Designing a nanobody against a DUF488 domain-containing protein

The target is a DUF488 domain-containing protein from Alphaproteobacteria.

Target sequence: MLNTIGYEKASPQNFLGTLQKANIEILIDIRDRAQSRRPGFSKTALSENLKNGGIAYLHFKSLGDPKDGRDAARSGDFATFRKIYRAVLKTDEAKSAIEEISVLAASKRICLMCYERDFTTCHRKLVSDILETKLGSKVRHLGVQSFEPIFESKRRVCYSSEGAAA

Starting nanobody, numbered sequentially along the chain: QVQLQESGGGLVQAGGSLRLSCAVSGSILRIYIMDWYRQAPGKQRELVASLISEDRTIYADSVKGRFTITRDNAKNTVYLQMNSLKPEDTAVYYCHAWIQISRTRNDATSYWGQGTQVTVSS

Predicted structure:
Amino acid sequence: MLNTIGYEKASPQNFLGTLQKANIEILIDIRDRAQSRRPGFSKTALSENLKNGGIAYLHFKSLGDPKDGRDAARSGDFATFRKIYRAVLKTDEAKSAIEEISVLAASKRICLMCYERDFTTCHRKLVSDILETKLGSKVRHLGVQSFEPIFESKRRVCYSSEGAAA
Amino acid sequence: QVQLQESGGGLVQAGGSLRLSCAVSGSILRIYIMDWYRQAPGKQRELVASLISEDRTIYADSVKGRFTITRDNAKNTVYLQMNSLKPEDTAVYYCHAWIQISRTRNDATSYWGQGTQVTVSS
């Protein structure tokens, strides 16, 4: 099952909790640069935090949206953004990454990550649309949830939907 | 520079066991996922077992309870213990890993072994 998530305006705790409630096994970061001014969302901090939460981390930089693509989208020039990102998707590295995600997504609950809260404004939509077609299944776009502290329910995030109730 | 070397394949009777090994050598920064795939003649390559991050393992339904994936972190080696083998397990088995090798090359990329033949006779 393929999922997506953005960390815009999210705390690291709520971000991890959302992934755990959705039973995400692997977080796949598709940012061109996994550096972030947000505490806990740089590659090193994020992968360590996910590691402690039982979630694997991958960074597929070959699926990154380059700076000029990001700038075009921010200015509302989605035609230019789409043209730039389609060129990225034609590279051998990007094609290889999509195939590997497809193999994993057939057997795993995986989640694509970038910054934007609204997935329609970022390259994860283009990637998820391709994978939705390849897998023949719908992609779930997660929104970061707020969680209150959980007491004595230490296995709440290792179960499927019932374990996620806490 | 990064190389994956499978070993342990061969011919075995149905009900028998084999242990595959995959050693990762070369200069590496981080290994994210280590997988075993297999490909039977005329069929597509399929995921068999995945060892993700630390010790999380996931198996295809067709091998659950018979195959075990393990890792030796000190040796950068992953193993596939295959028990109760069936003729349908006959395939070339491929080690796969997703590895980032350096910041100047910044991209993680796929590395594949050459494969090791497993043949299960009845």

Every structure and binding effect described here is computed, and none has been measured.

Mutant 1. What happens when the binder's CDR2 takes on a positive charge, with serine 53 to lysine? Result: a predicted loss against the starting design, which is the first baseline. Neither version settles into a reliable position on the target, so contacts cannot explain the drop. Ser53 stays.

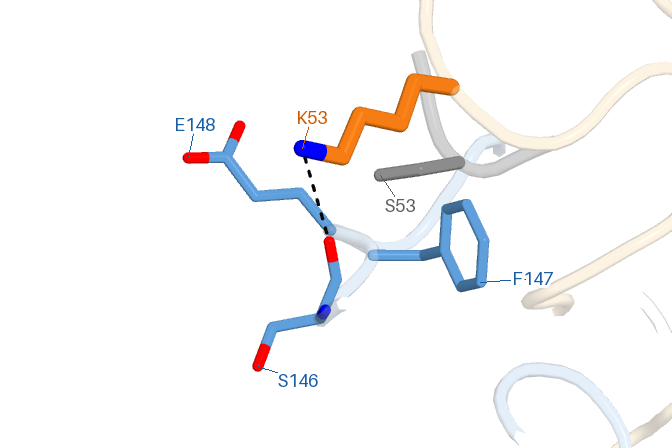
Serine 53 to lysine near target Ser146, Phe147 and Glu148, with the old side chain gray, the new one orange and target residues blue. Each close-up shows one of several predicted models, with close polar atoms joined by dashes; the text goes by what most predictions agree on, which may be fewer bonds.

Mutant 2. Does CDR1 respond to trading an aromatic ring for a branched hydrocarbon, tyrosine 32 to leucine? Result: predicted binding hardly moves. Leu32 rests against Gly54 in a target loop, where the tyrosine had no dependable placement. That contact brings no advantage, and the baseline stands.

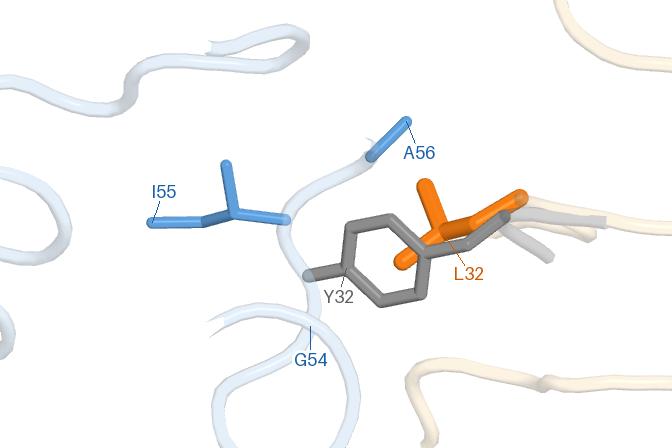
Tyrosine 32 to leucine, with target Gly54, Ile55 and Ala56.

Mutant 3. How about more bulk in CDR2, with isoleucine 52 to tryptophan? Result: no real change is predicted. Tryptophan offers a broad surface for packing, but the binder's position remains as uncertain as before. Ile52 is retained.

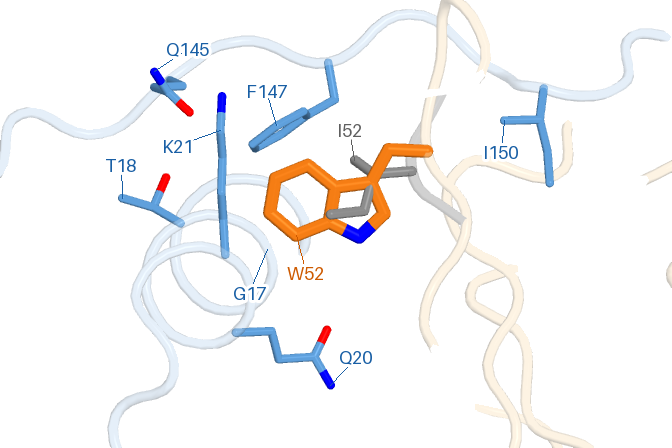
Isoleucine 52 to tryptophan, with target residues including Gln20, Lys21 and Phe147.

Mutant 4. What if the CDR1 ring stays and only its hydroxyl goes, tyrosine 32 to phenylalanine? Result: the prediction is level with the baseline. With or without this hydrogen-bonding group, the model finds no convincing way to dock the binder. Tyr32 remains.

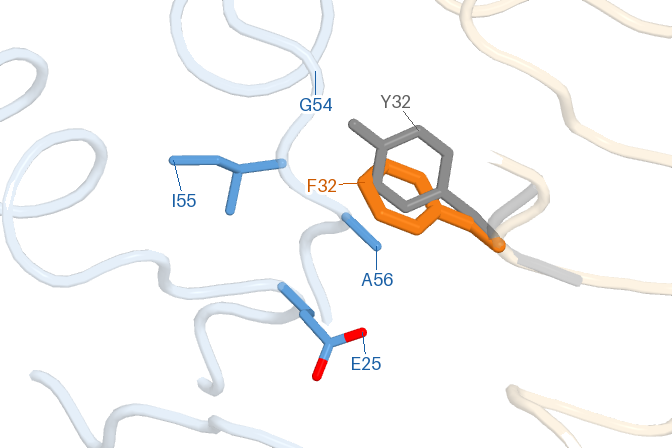
Tyrosine 32 to phenylalanine, with target Glu25, Gly54, Ile55 and Ala56.

Mutant 5. What does a negative charge do in CDR3, through asparagine 106 to aspartate? Result: neither a predicted gain nor a loss. The swap keeps the side chain's shape and alters its charge, but no trustworthy interface emerges in which to judge it. Asn106 is kept.

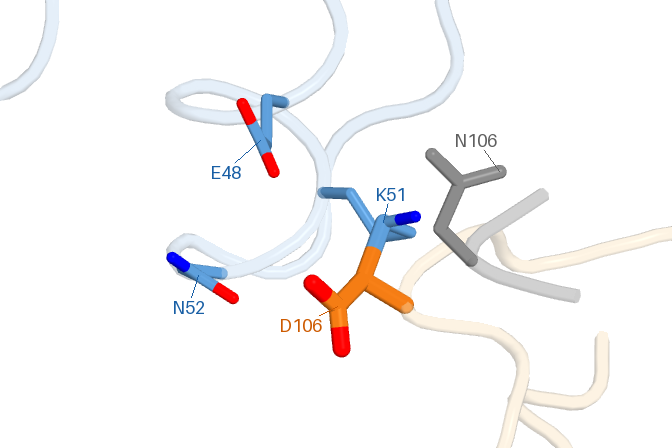
Asparagine 106 to aspartate, with target Glu48, Lys51 and Asn52.

Mutant 6. Does an added ring matter in CDR1, with isoleucine 33 to phenylalanine? Result: expected binding stays about the same. Phe33 lies against the target's Lys108, whereas the isoleucine had no settled partner. A lysine's hydrocarbon stem can accommodate a ring, but the pairing earns nothing here and is not adopted.

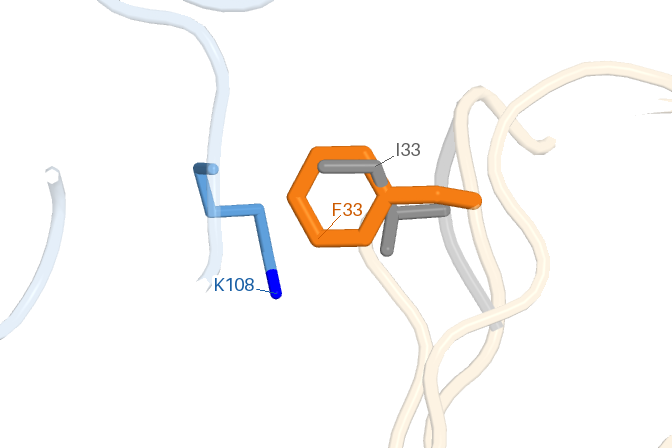
Isoleucine 33 to phenylalanine, with target Lys108.

Mutant 7. Suppose CDR3 exchanges a charge for a nonpolar group: what comes of arginine 103 to isoleucine? Result: essentially no predicted difference. The docking is unresolved both before and after, leaving no contacts to interpret. The baseline keeps Arg103.

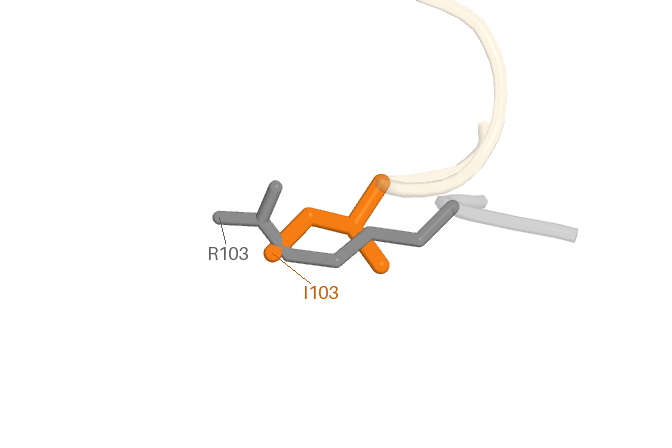
Arginine 103 to isoleucine, with no target residue near enough to draw.

Mutant 8. And a similar swap in CDR2, arginine 56 to leucine? Result: the computed outcome is a draw. The arginine had no firm placement, and the leucine only grazes the target's Gly54, probably too lightly to matter. Arg56 stays.

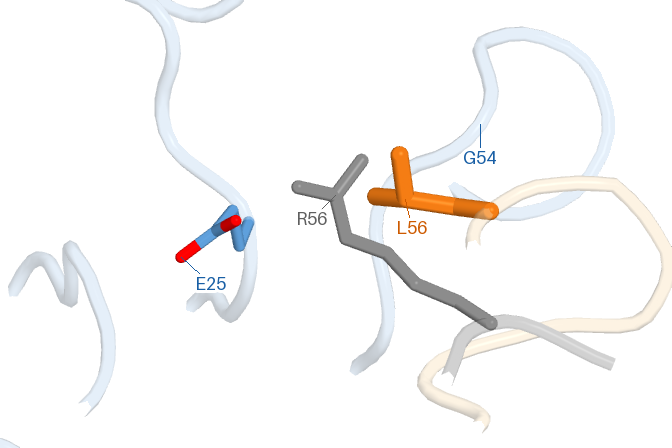
Arginine 56 to leucine, with target Glu25 and Gly54.

Mutant 9. What follows from a larger polar side chain in CDR2, serine 50 to asparagine? Result: predicted binding is about unchanged. The amide could make additional hydrogen bonds, but this mutant also lacks a well-defined binding position. The starting design is still the baseline.

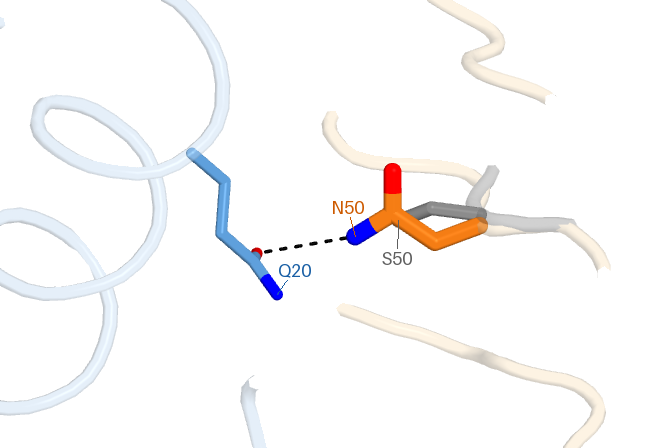
Serine 50 to asparagine, with target Gln20.

Mutant 10. What does a branched, nonpolar side chain do in CDR2, with serine 53 to isoleucine? Result: a large predicted gain. The previously unplaced binder now docks, with Ile53 against the target's loop residue Gly54 and strand residue Ala56. These small residues plausibly leave a surface that a compact hydrocarbon can cover, and that polar serine or charged lysine would suit less well. This mutant becomes the baseline.

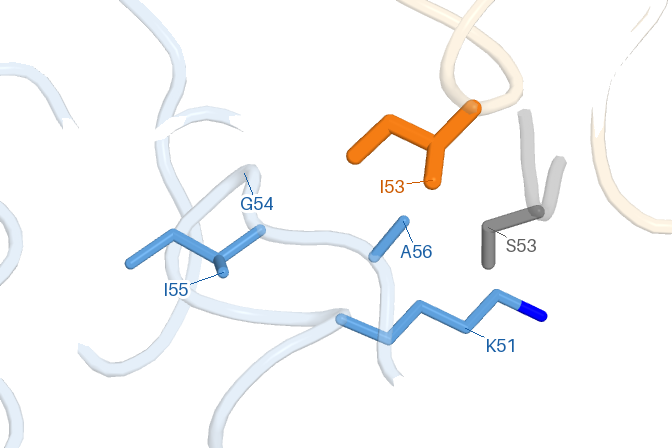
Serine 53 to isoleucine, with target Lys51, Gly54, Ile55 and Ala56.

Mutant 11. How does a smaller aromatic fare in CDR3, with tryptophan 98 to phenylalanine? Result: the predicted loss is large. In the baseline, Trp98 leans on Glu100 and Leu104 in a target helix; with phenylalanine, the binder no longer docks reliably. The single ring probably covers too little of this surface, so Trp98 is retained.

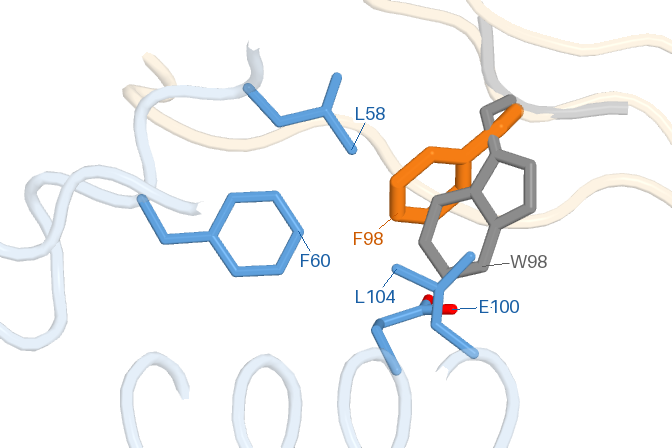
Tryptophan 98 to phenylalanine, with target Leu58, Phe60, Glu100 and Leu104.

Mutant 12. What about reversing a CDR3 charge, aspartate 107 to arginine? Result: a heavy predicted loss. Asp107 forms a salt bridge with the target's Lys43 and sits against Leu58 and His59 on a strand, hydrogen-bonding to the His59 backbone through both its own backbone and its side chain. With arginine, the binding position becomes uncertain. A long, positive side chain would likely repel Lys43 and could not replace the aspartate as a hydrogen-bond acceptor. The swap is dropped.

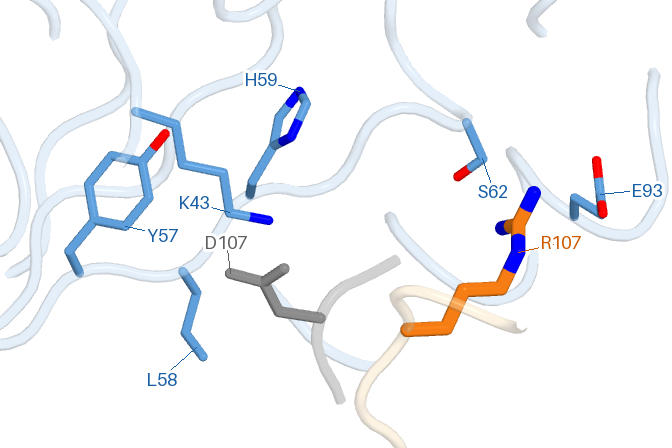
Aspartate 107 to arginine, with target residues including Lys43, Leu58 and His59.

Mutant 13. What happens with a smaller, more polar residue in CDR2, isoleucine 52 to threonine? Result: predicted binding falls sharply. Ile52 nestles against the target's Glu25, Ile26 and Lys108, while the threonine version has no dependable placement. Threonine keeps the branching but offers less nonpolar surface, which this patch appears to need. Tryptophan made no difference at this position, but that comparison lacked a settled interface to disrupt. Ile52 stays.

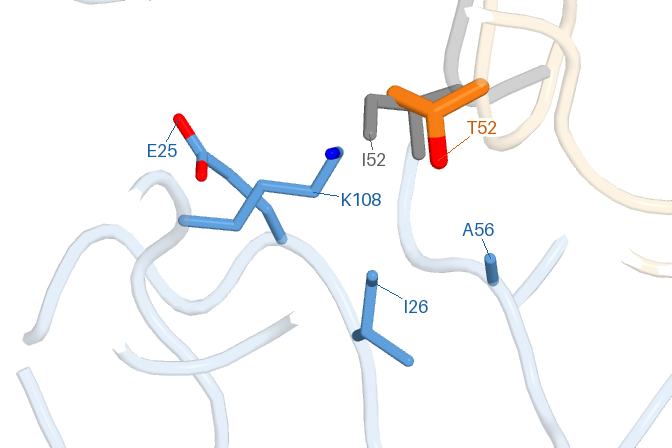
Isoleucine 52 to threonine, with target Glu25, Ile26, Ala56 and Lys108.

Mutant 14. What if the CDR3 acid becomes small and neutral, aspartate 107 to serine? Result: this is a large predicted loss. The binder shifts, and Ser107 merely brushes the target's Lys51 and Asn52, in place of the aspartate's bonds to Lys43 and His59. The binder's Ile53 also leaves target Gly54, and its Ser110 loses a hydrogen bond to target Glu100. Since a neutral residue fares badly as well as a positive one, the carboxylate itself seems to hold the arrangement together. Asp107 is kept.

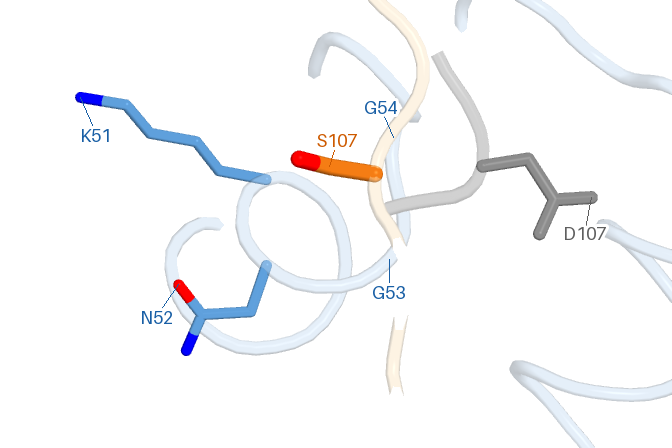
Aspartate 107 to serine, with target Lys51, Asn52, Gly53 and Gly54.

Mutant 15. What does removing a methyl group from CDR3 do, with alanine 108 to glycine? Result: a predicted gain. The alanine only skims the target's Leu58 and Phe60, and the glycine has no lasting contact at all. Elsewhere, the binder's Ile33 comes to rest on target Lys108, and its Thr109 gains a hydrogen bond to target Glu100 as Ser110 loses one. Glycine's flexibility may let the loop seat itself better, so the benefit looks indirect. The swap is carried forward.

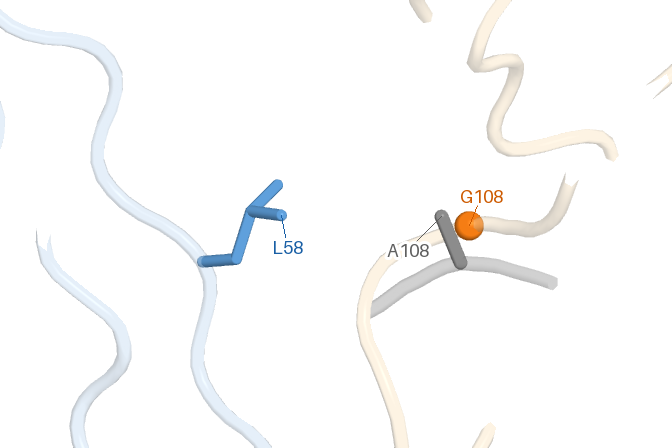
Alanine 108 to glycine, with target Leu58.

The best design combines serine 53 to isoleucine with alanine 108 to glycine. It shows a large predicted gain over the start, and its interface is modelled with confidence.

Final sequence: QVQLQESGGGLVQAGGSLRLSCAVSGSILRIYIMDWYRQAPGKQRELVASLIIEDRTIYADSVKGRFTITRDNAKNTVYLQMNSLKPEDTAVYYCHAWIQISRTRNDGTSYWGQGTQVTVSS

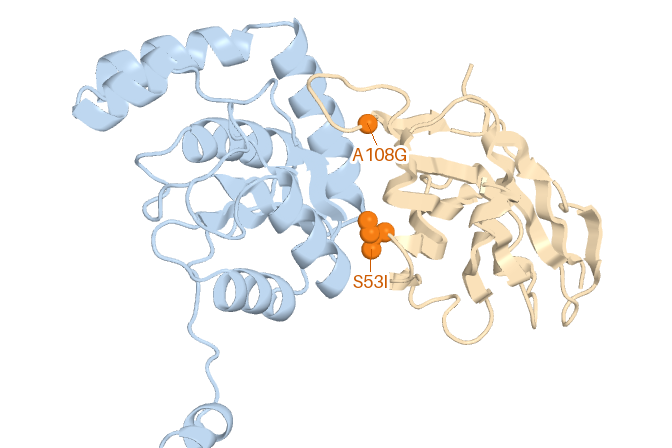
The final complex, with the target pale blue, the binder pale orange and the side chains that differ from the start as orange spheres.

What, then, does this target want from a binder? In CDR2, the predictions favor branched, nonpolar side chains: Ile52 against the target's Glu25 and Lys108, and Ile53 against its Lys51, Gly54 and Ala56. In CDR3, they favor the broad ring of Trp98 over target Leu58, Phe60, Glu100 and Leu104, and the short acid of Asp107, paired with target Lys43 and the His59 backbone. Next to that acid, they prefer a flexible glycine at binder position 108.

Other modelled contacts surround this core, though no swap tests them in the settled interface. The binder's Asp35 and Glu54 form salt bridges with target Lys108 and Lys51, respectively. Its Arg105 and Asn106 hydrogen-bond to the target loop at Lys61 and Ser62, while Thr109 and the backbone of Ser110 bond to target Glu100. Framework residues Tyr37 and Leu47 meet the target's Ser107.

The predictions argue against lysine or a return to serine at binder position 53, a smaller polar residue at 52, a smaller ring at 98, and removing or reversing the negative charge at 107. The swaps that changed little were all made before the binder had a settled position, so they do not show that those sites would tolerate change in the final complex.